Mutating a minibinder against a Flavobacteriales thiol:disulfide interchange protein

Target, the thiol:disulfide interchange protein: MKKLILGVALCVATMGFSQKTMPSMKLKSLQGKTFSLTDGFNEKDRFYIFSFWATWCVPCIEELESFNELKEDWASKLNYQIVPVSIDDSRGARRIKPLVNGKGWEYDPILLDSNQALKRKLGIANPPYLVIVKNGEVIKTLSGMEPGGAERLLQELSEMK

Starting binder: DDEFLYRLYNYYSGAAVIYNDYYYYYYNNGDKELAEYYDRIYEIYFERLRIVRLLMRLRRKLKQQ

In silico complex, binder last:
């Protein structure tokens, strides 16, 4: 009885805390390539900021616009890459490319979670949501930011070793 | 002043959300002409948001000097 109860509790605990790494999944990008979430984003000591967004999420678009505006200032200050992950379904997905082009975003890749399998696996309820990965480890997650929050995040990451 | 800019940000953000929702509503119901009308209004408010955000960033830089 005690060993069986302990085994069940351990399984529940490991499921709740086993999201220290990105899932072993492959997603297609808007640019037409397939990316492994682990092997495709594994440069040593590079911060990968996975930005979960959708075309219907105005705060998400604001957040990505803020990161886009910061790119020139921060390219030499921090080794990082913004990786947008769209959760738009097939109907909303038609708007992704026109929106990205209209905003002048040069994010590459922009990953497509069209069936929301990655969103569900990570337990993400609502965008905007950020998952920051370094050296294969999820080091930080954020849900939403105040104006100026994108630069504050980059500053925070730049102070980590 | 910063409080005024933050109030403008919240107002334009709310308006942008509303008109983006109207776009999706009419687009999904087959009224492309009305959807495009609300998409244009959304873009006006989103551009105002961008301007407010840029002003907020400029003021932060000036306070640091």
């Amino acid at each position: 009885m005690k060993k069986l109860i302990l085994g069940v509790a351990l399984c529940v605990a490991t499921m709740g805390f086993s999201q220290k790494t990105m899932p072993s999944m492959k997603l297609k990008s808007l640019q037409g390539k397939t990316f492994s979430l682990t092997d495709g984003f594994n440069e040593k000591d590079r911060f990968y900021i996975f930005s979960f967004w959708a075309t219907w999420c105005v705060p998400c678009i604001e957040e990505l616009e803020s990161f886009n505006e910061l790119k020139e200032d921060w390219a030499s200050k921090l080794n990082y890459q913004i990786v947008p992950v769209s959760i738009d379904d097939s109907r909303g997905a038609r708007r992704i490319k026109p929106l990205v082009n209209g905003k002048g975003w040069e994010y590459d890749p922009i990953l497509l979670d069209s069936n929301q399998a990655l969103k569900r696996k990570l337990g993400i309820a609502n965008p905007p949501y950020l998952v920051i990965v370094k050296n294969g480890e999820v080091i930080k997650t954020l849900s939403g930011m105040e104006p100026g929050g994108a630069e504050r995040l980059l500053q925070e990451l730049s102070e980590m070793k | 002043d910063d409080e005024f800019l933050y109030r403008l940000y919240n107002y334009y953000s709310g308006a942008a959300v509303i008109y983006n929702d109207y776009y999706y509503y009419y687009y999904n119901n087959g009224d492309k002409e009305l959807a495009e009308y609300y998409d244009r209004i959304y873009e006006i408010y989103f551009e105002r948001l961008r301007i407010v955000r840029l002003l907020m960033r400029l003021r932060r830089k000036l306070k640091q000097q």

Every structure and effect described here came from computer prediction rather than measurement.

Introducing V17Q and D39Y into the starting binder raised predicted binding greatly. Binder Val17 had simply rested against target Val58. Glutamine kept that contact and added hydrogen bonds to the backbone of target Trp56 and Val58. Binder Asp39 gave up its salt bridge to target Arg95, which binder Tyr27 now leaned on. The new hydrogen bonds were the likeliest source of the gain, though neither mutation was tried alone. This mutant became the working design.

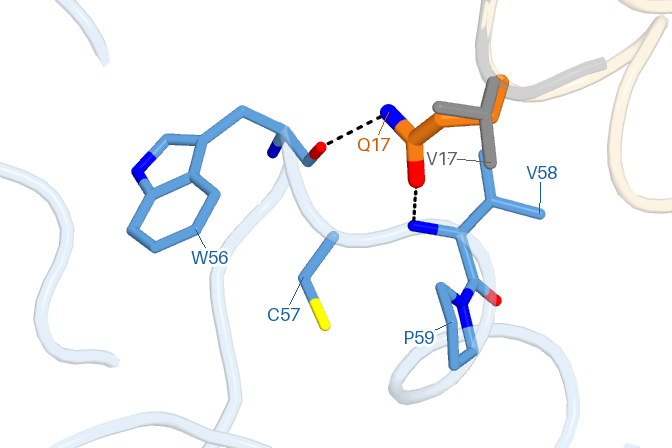
V17Q beside target Trp56, Cys57, Val58 and Pro59, with the old side chain gray, the new one orange and the target's residues blue. Here and below, any dashes link polar atoms that lie close in one sampled model; the text goes by what most predictions agree on, which may be fewer bonds.

Against the target, the Y23F, L49F and L54E mutant was predicted to perform worse than the working design. The binder shifted. Its Phe49 spread from target Glu62 onto Val58 and Pro59, its residue 23 left target Arg95 for Pro98, and its Glu54 only grazed the target. Binder Tyr6 and Tyr9 lost their hold on target Pro147. The bulkier ring at 49 may have forced the move, and all three mutations were dropped.

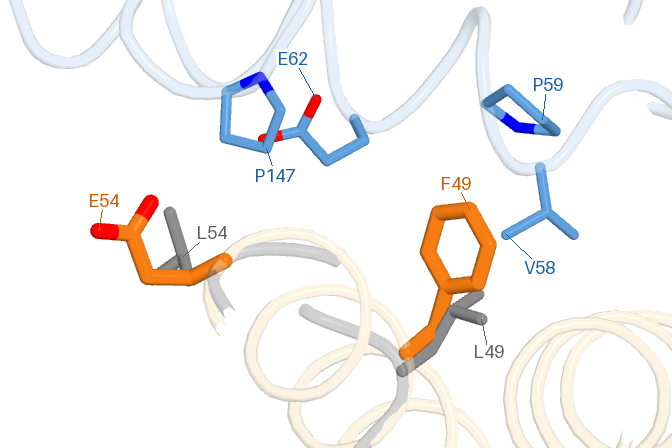
L49F and L54E with target Val58, Pro59, Glu62 and Pro147, the old binder laid onto the new pose.

Y24F improved predicted binding. Binder Tyr24 had hydrogen-bonded to target Thr55 while lying against Thr55, Trp56 and Arg95. Phenylalanine lost the bond but kept all three neighbors, and binder Ala16 settled against target Val58. A partly buried hydroxyl has to repay the cost of leaving water, and this one perhaps did not. Phe24 joined the working design.

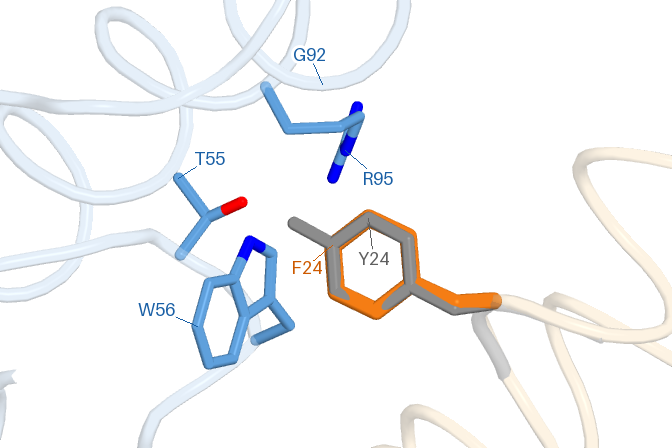
Y24F among target Thr55, Trp56, Gly92 and Arg95.

If Y6H and F46W were made, binding would probably be severely compromised. On the binder, His6 lost the contact tyrosine had made with target Pro147. Trp46 kept target Ile61, Glu62 and Lys103 but traded Val58 for Glu65, while binder Tyr42 also left Val58 and binder Arg50 lost its salt bridge to target Glu69. The larger ring may have unsettled its neighbors. Neither mutation was kept.

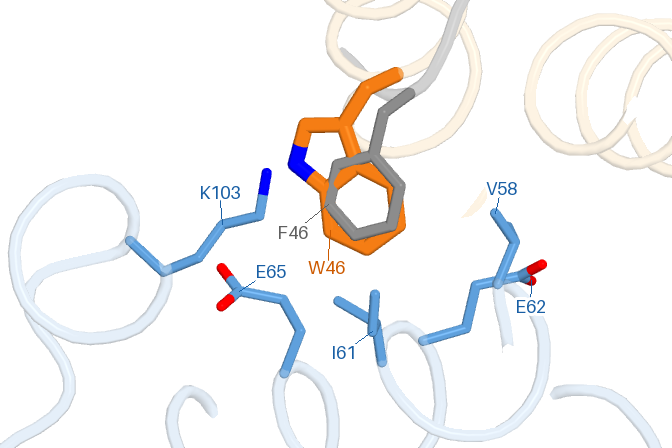
F46W among target Val58, Ile61, Glu62, Glu65 and Lys103.

Introducing Q17D and F46H lowered predicted binding sharply, and the mutant was set aside. It could not be placed reliably on the target, so only the old contacts offered clues. Aspartate is shorter than binder Gln17 and cannot normally donate hydrogen bonds to the target backbone. Histidine offered a more polar ring where binder Phe46 had covered target Val58 and Ile61.

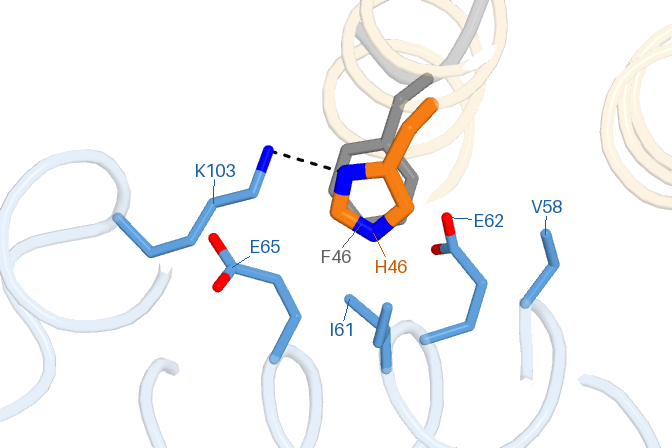
F46H with target Val58, Ile61, Glu62, Glu65 and Lys103.

The A16L and R53M form performed far worse than the working design in the prediction and was discarded. Its position on the target was uncertain. Binder Arg53 had formed salt bridges with target Glu62 and Glu69 and a hydrogen bond with Ser66, which uncharged methionine could not replace. Leucine may also have been too large where binder Ala16 met target Val58.

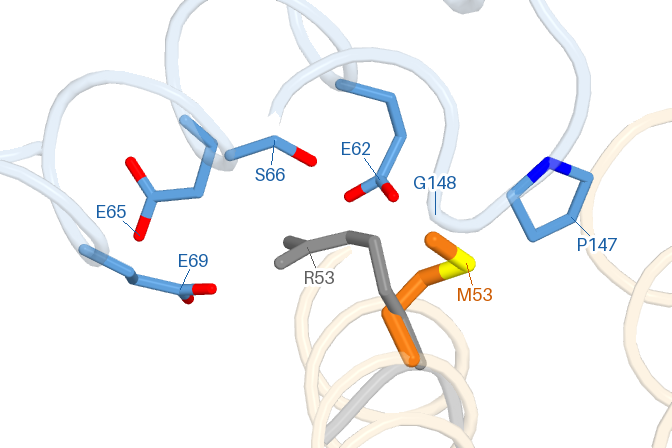
R53M laid onto the earlier design's pose, near target Glu62, Glu65, Ser66 and Glu69.

N20H with Y42T had essentially no effect on predicted binding. Like the asparagine before it, binder His20 hydrogen-bonded to the backbone of target Thr55 and touched Val58, and it also reached Trp56. Binder Thr42 lost tyrosine's contact with target Val58. Gains and losses, including salt bridges elsewhere, may have canceled out. The working design stayed as it was.

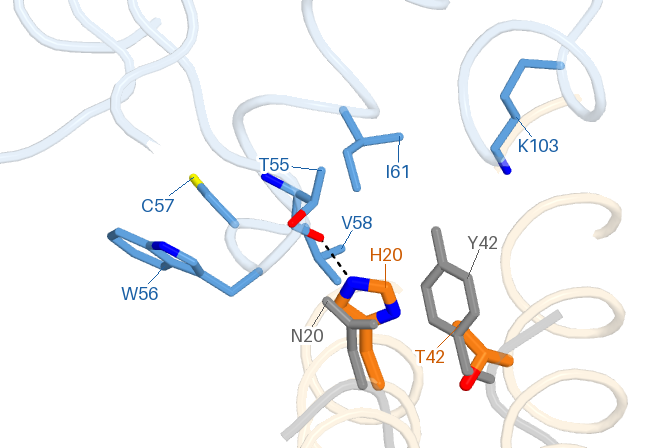
N20H and Y42T near target Thr55, Trp56, Val58 and Ile61.

If N10F, Y23F and R57S were made, binding would probably be improved. Binder Asn10 had made no lasting contact, whereas phenylalanine lay against target Pro147, a natural partner for an aromatic ring. Binder Phe23 stayed on target Arg95 without tyrosine's hydrogen bond. Binder Ser57 gave up arginine's salt bridges to target Asp73 and Glu151, so these were evidently dispensable. No single mutation could be credited, and all three entered the working design.

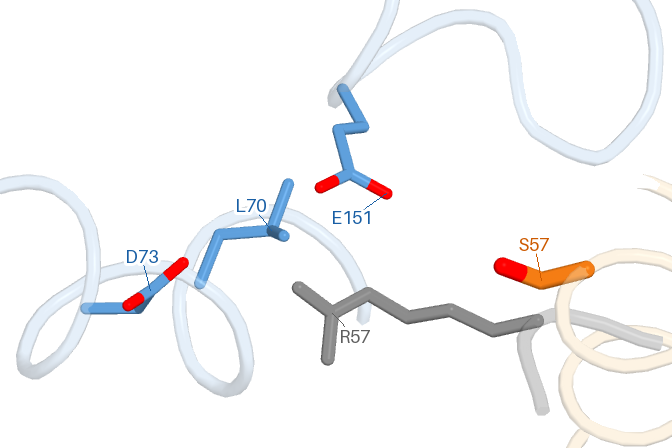
R57S near target Leu70, Asp73 and Glu151.

Introducing F24Y and F46Y lowered predicted binding greatly. Each added a hydrogen bond, from binder Tyr24 to target Thr55 and from binder Tyr46 to target Glu62. However, binder Tyr42 came off target Val58, and binder Arg50 lost packing against target Glu65 and Glu69. F24Y undid an earlier gain, and the hydroxyl at 46 may have added a further cost by disturbing that packing. Both phenylalanines stayed.

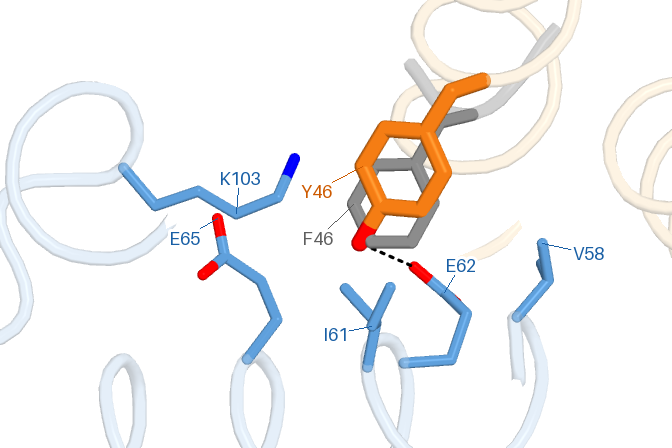
F46Y among target Val58, Ile61, Glu62, Glu65 and Lys103.

Against the target, the R50Q and R53M form was predicted to do far worse than the working design, and it was not pursued. No dependable arrangement emerged. Both binder arginines had paired with target Glu69, and Arg53 with Glu62 as well. Removing both charges presumably left this acidic stretch of helix without the partners it needed.

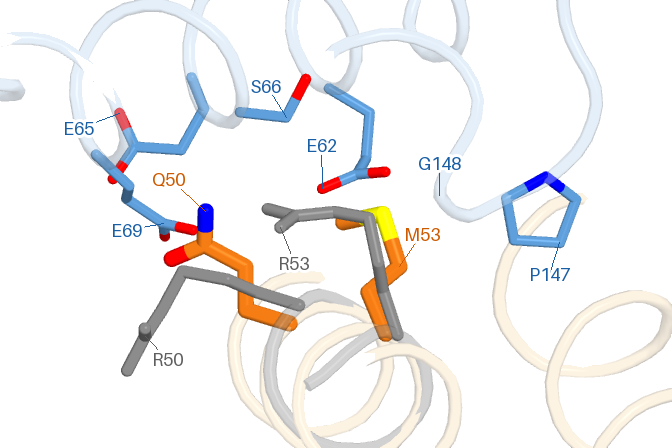
R50Q and R53M laid onto the earlier design's pose, near target Glu62, Glu65, Ser66 and Glu69.

N28W with F46K weakened predicted binding drastically, and both were rejected. The model could not settle where the binder sat. Binder Asn28 had only brushed target Arg91, while binder Phe46 had touched target Val58, Ile61, Glu62, Glu65 and Lys103. That made F46K the stronger suspect, since lysine lacks a broad nonpolar face and would bring like charge near target Lys103.

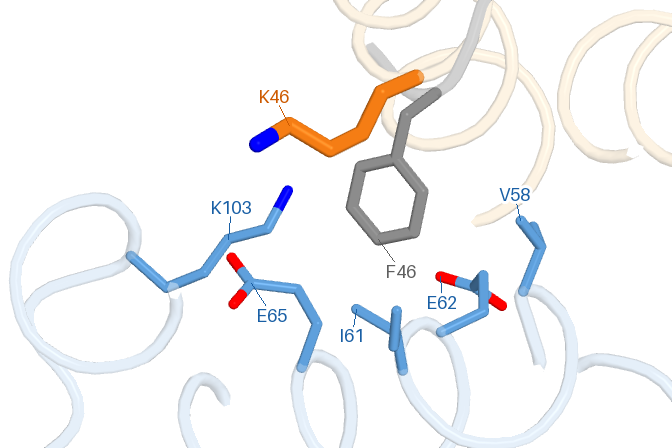
F46K laid onto the earlier design's pose, with target Val58, Ile61, Glu62, Glu65 and Lys103.

If N20H and R53K were made, binding would probably be badly compromised. This mutant also lacked a trustworthy placement and was dropped. Binder His20 had been tolerated earlier, alongside Y42T, so suspicion fell on position 53. Lysine kept the charge, but arginine's longer reach and forked tip may have been needed to bridge target Glu62 and Glu69 at once.

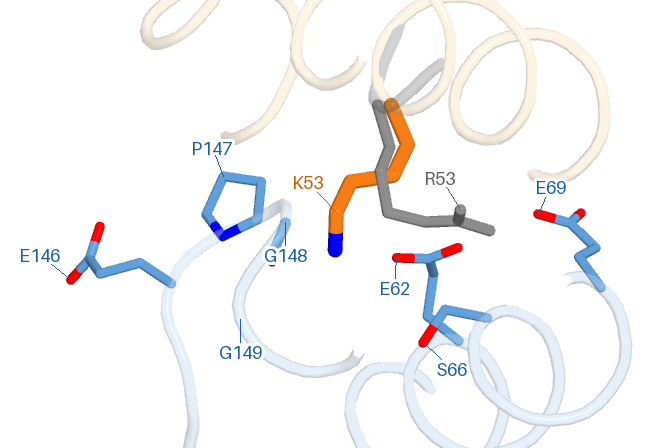
R53K laid onto the earlier design's pose, near target Glu62, Ser66, Glu69 and Pro147.

Introducing F46I, L54P and K61E lowered predicted binding steeply and left the binder's position unresolved. Any of them could have been responsible. Isoleucine offered less surface than binder Phe46, proline at 54 risked breaking the binder's second helix, and glutamate reversed the charge with which binder Lys61 had paired with target Glu151. None was kept.

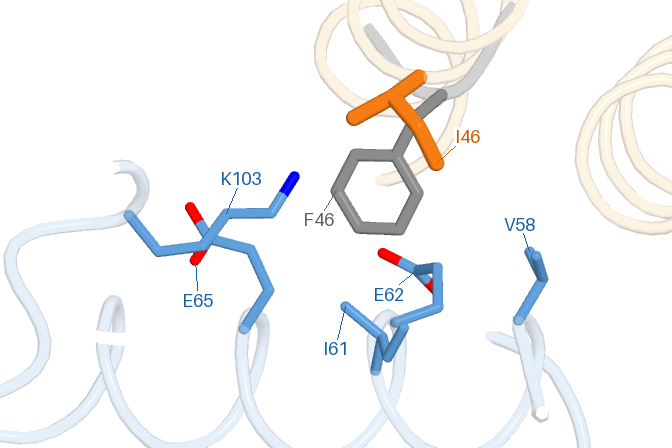
F46I laid onto the earlier design's pose, with target Val58, Ile61, Glu62, Glu65 and Lys103.

The L49E and S57E form was expected to perform far worse than the working design and was abandoned. No convincing complex was found. Binder Leu49 had rested on target Glu62, and binder Ser57 had been just within reach of target Glu151. Each mutation therefore put a negative charge beside another, making repulsion a plausible cause.

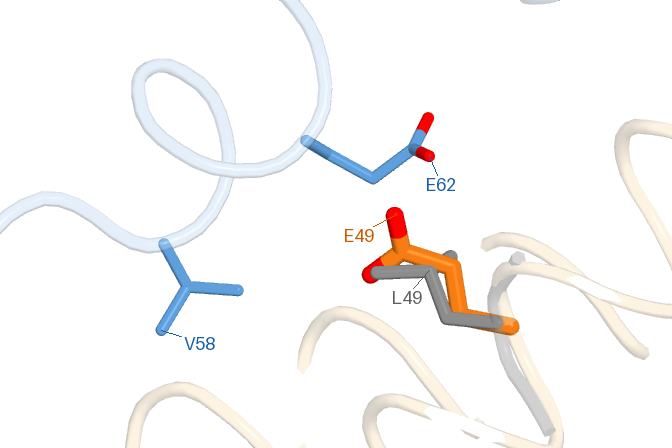
L49E laid onto the earlier design's pose, near target Val58 and Glu62.

F10I made little difference to predicted binding. Isoleucine did not maintain the contact between binder Phe10 and target Pro147, which suggested that this contact contributed little and had not driven the earlier gain from three mutations. The working design kept Phe10.

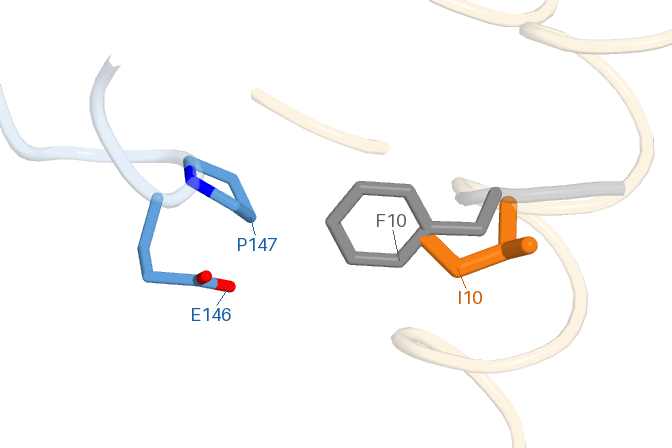
F10I beside target Glu146 and Pro147.

If F23N were made, binding would probably be compromised. Binder Phe23 had lain against target Arg95, and asparagine replaced that packing with a hydrogen bond to the same residue. An aromatic face suits arginine's flat, charged tip, and an exposed hydrogen bond competing with water was apparently a poor exchange. Phe23 was retained.

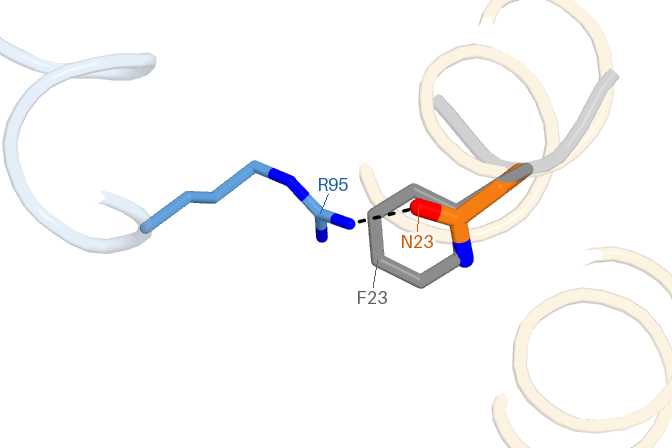
F23N beside target Arg95.

Introducing Q17N and L49I lowered predicted binding heavily, with no reliable fit to the target, and neither was adopted. Both changes looked conservative. Yet asparagine is one carbon shorter than binder Gln17 and may have fallen short of the backbone of target Trp56 and Val58. Isoleucine branches closer to the helix than binder Leu49 and may have fitted poorly against target Glu62.

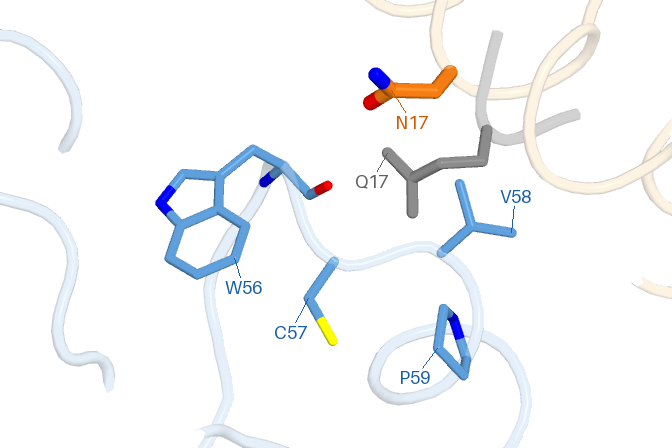
Q17N near target Trp56, Cys57, Val58 and Pro59.

Against the target, the F23I, F24S and R50T form came out far worse than the working design in the prediction and was discarded. Its placement was doubtful. It had lost two binder rings from target Arg95, one of which also covered Thr55 and Trp56, along with the salt bridge from binder Arg50 to target Glu69. The separate costs could not be told apart.

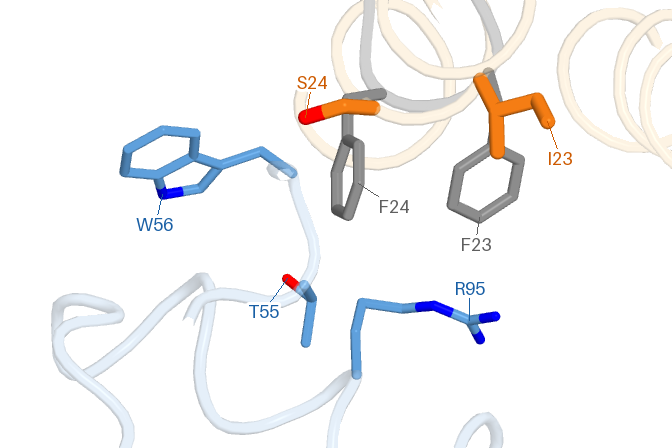
F23I and F24S laid onto the earlier design's pose, near target Thr55, Trp56 and Arg95.

A16V, N20D and Y27I together weakened predicted binding greatly and were not kept. Without a credible complex, the reasons remained guesses. Valine may have crowded target Val58 where binder Ala16 had fitted. Aspartate at binder position 20 could not donate a hydrogen bond to the backbone of target Thr55, as asparagine and histidine could, and replacing binder Tyr27 took a ring off target Arg95.

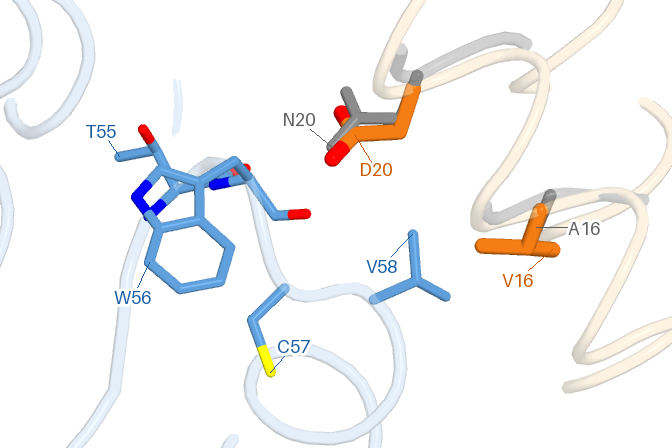
A16V and N20D laid onto the earlier design's pose, near target Thr55, Trp56, Cys57 and Val58.

The best design overall carried N10F, V17Q, Y23F, Y24F, D39Y and R57S. It was predicted to bind far better than the starting binder, with a confidently modelled interface.

Final binder: DDEFLYRLYFYYSGAAQIYNDYFFYYYNNGDKELAEYYYRIYEIYFERLRIVRLLMSLRRKLKQQ

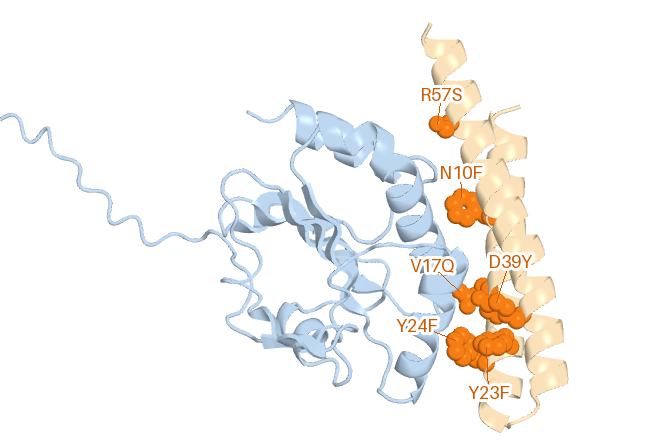
The whole final complex, with the target pale blue, the binder pale orange and the side chains that differ from the start as orange spheres.

On the binder's first helix, the predictions favored side chains able to hydrogen-bond to the target backbone around Thr55, Trp56 and Val58: glutamine at 17 and asparagine, or perhaps histidine, at 20, with a small alanine at 16. They favored aromatic rings at binder positions 23, 24 and 27 against target Arg95. The clearest evidence came from single mutations, where phenylalanine beat asparagine at 23 and tyrosine at 24. Binder Tyr6 and Tyr9 covered target Pro147, while position 10 was more forgiving.

On the second helix, the predictions favored binder Phe46 over target Val58 and Ile61, leucine at 49, and arginines at 50 and 53 facing target Glu62, Glu65 and Glu69. Every mutant that altered one of these four fared worse, although each carried other changes too. The predictions argued against acidic residues facing the target's glutamates, shorter side chains at binder positions 17 and 53, proline within the helix, and giving up ring packing just to gain a hydrogen bond.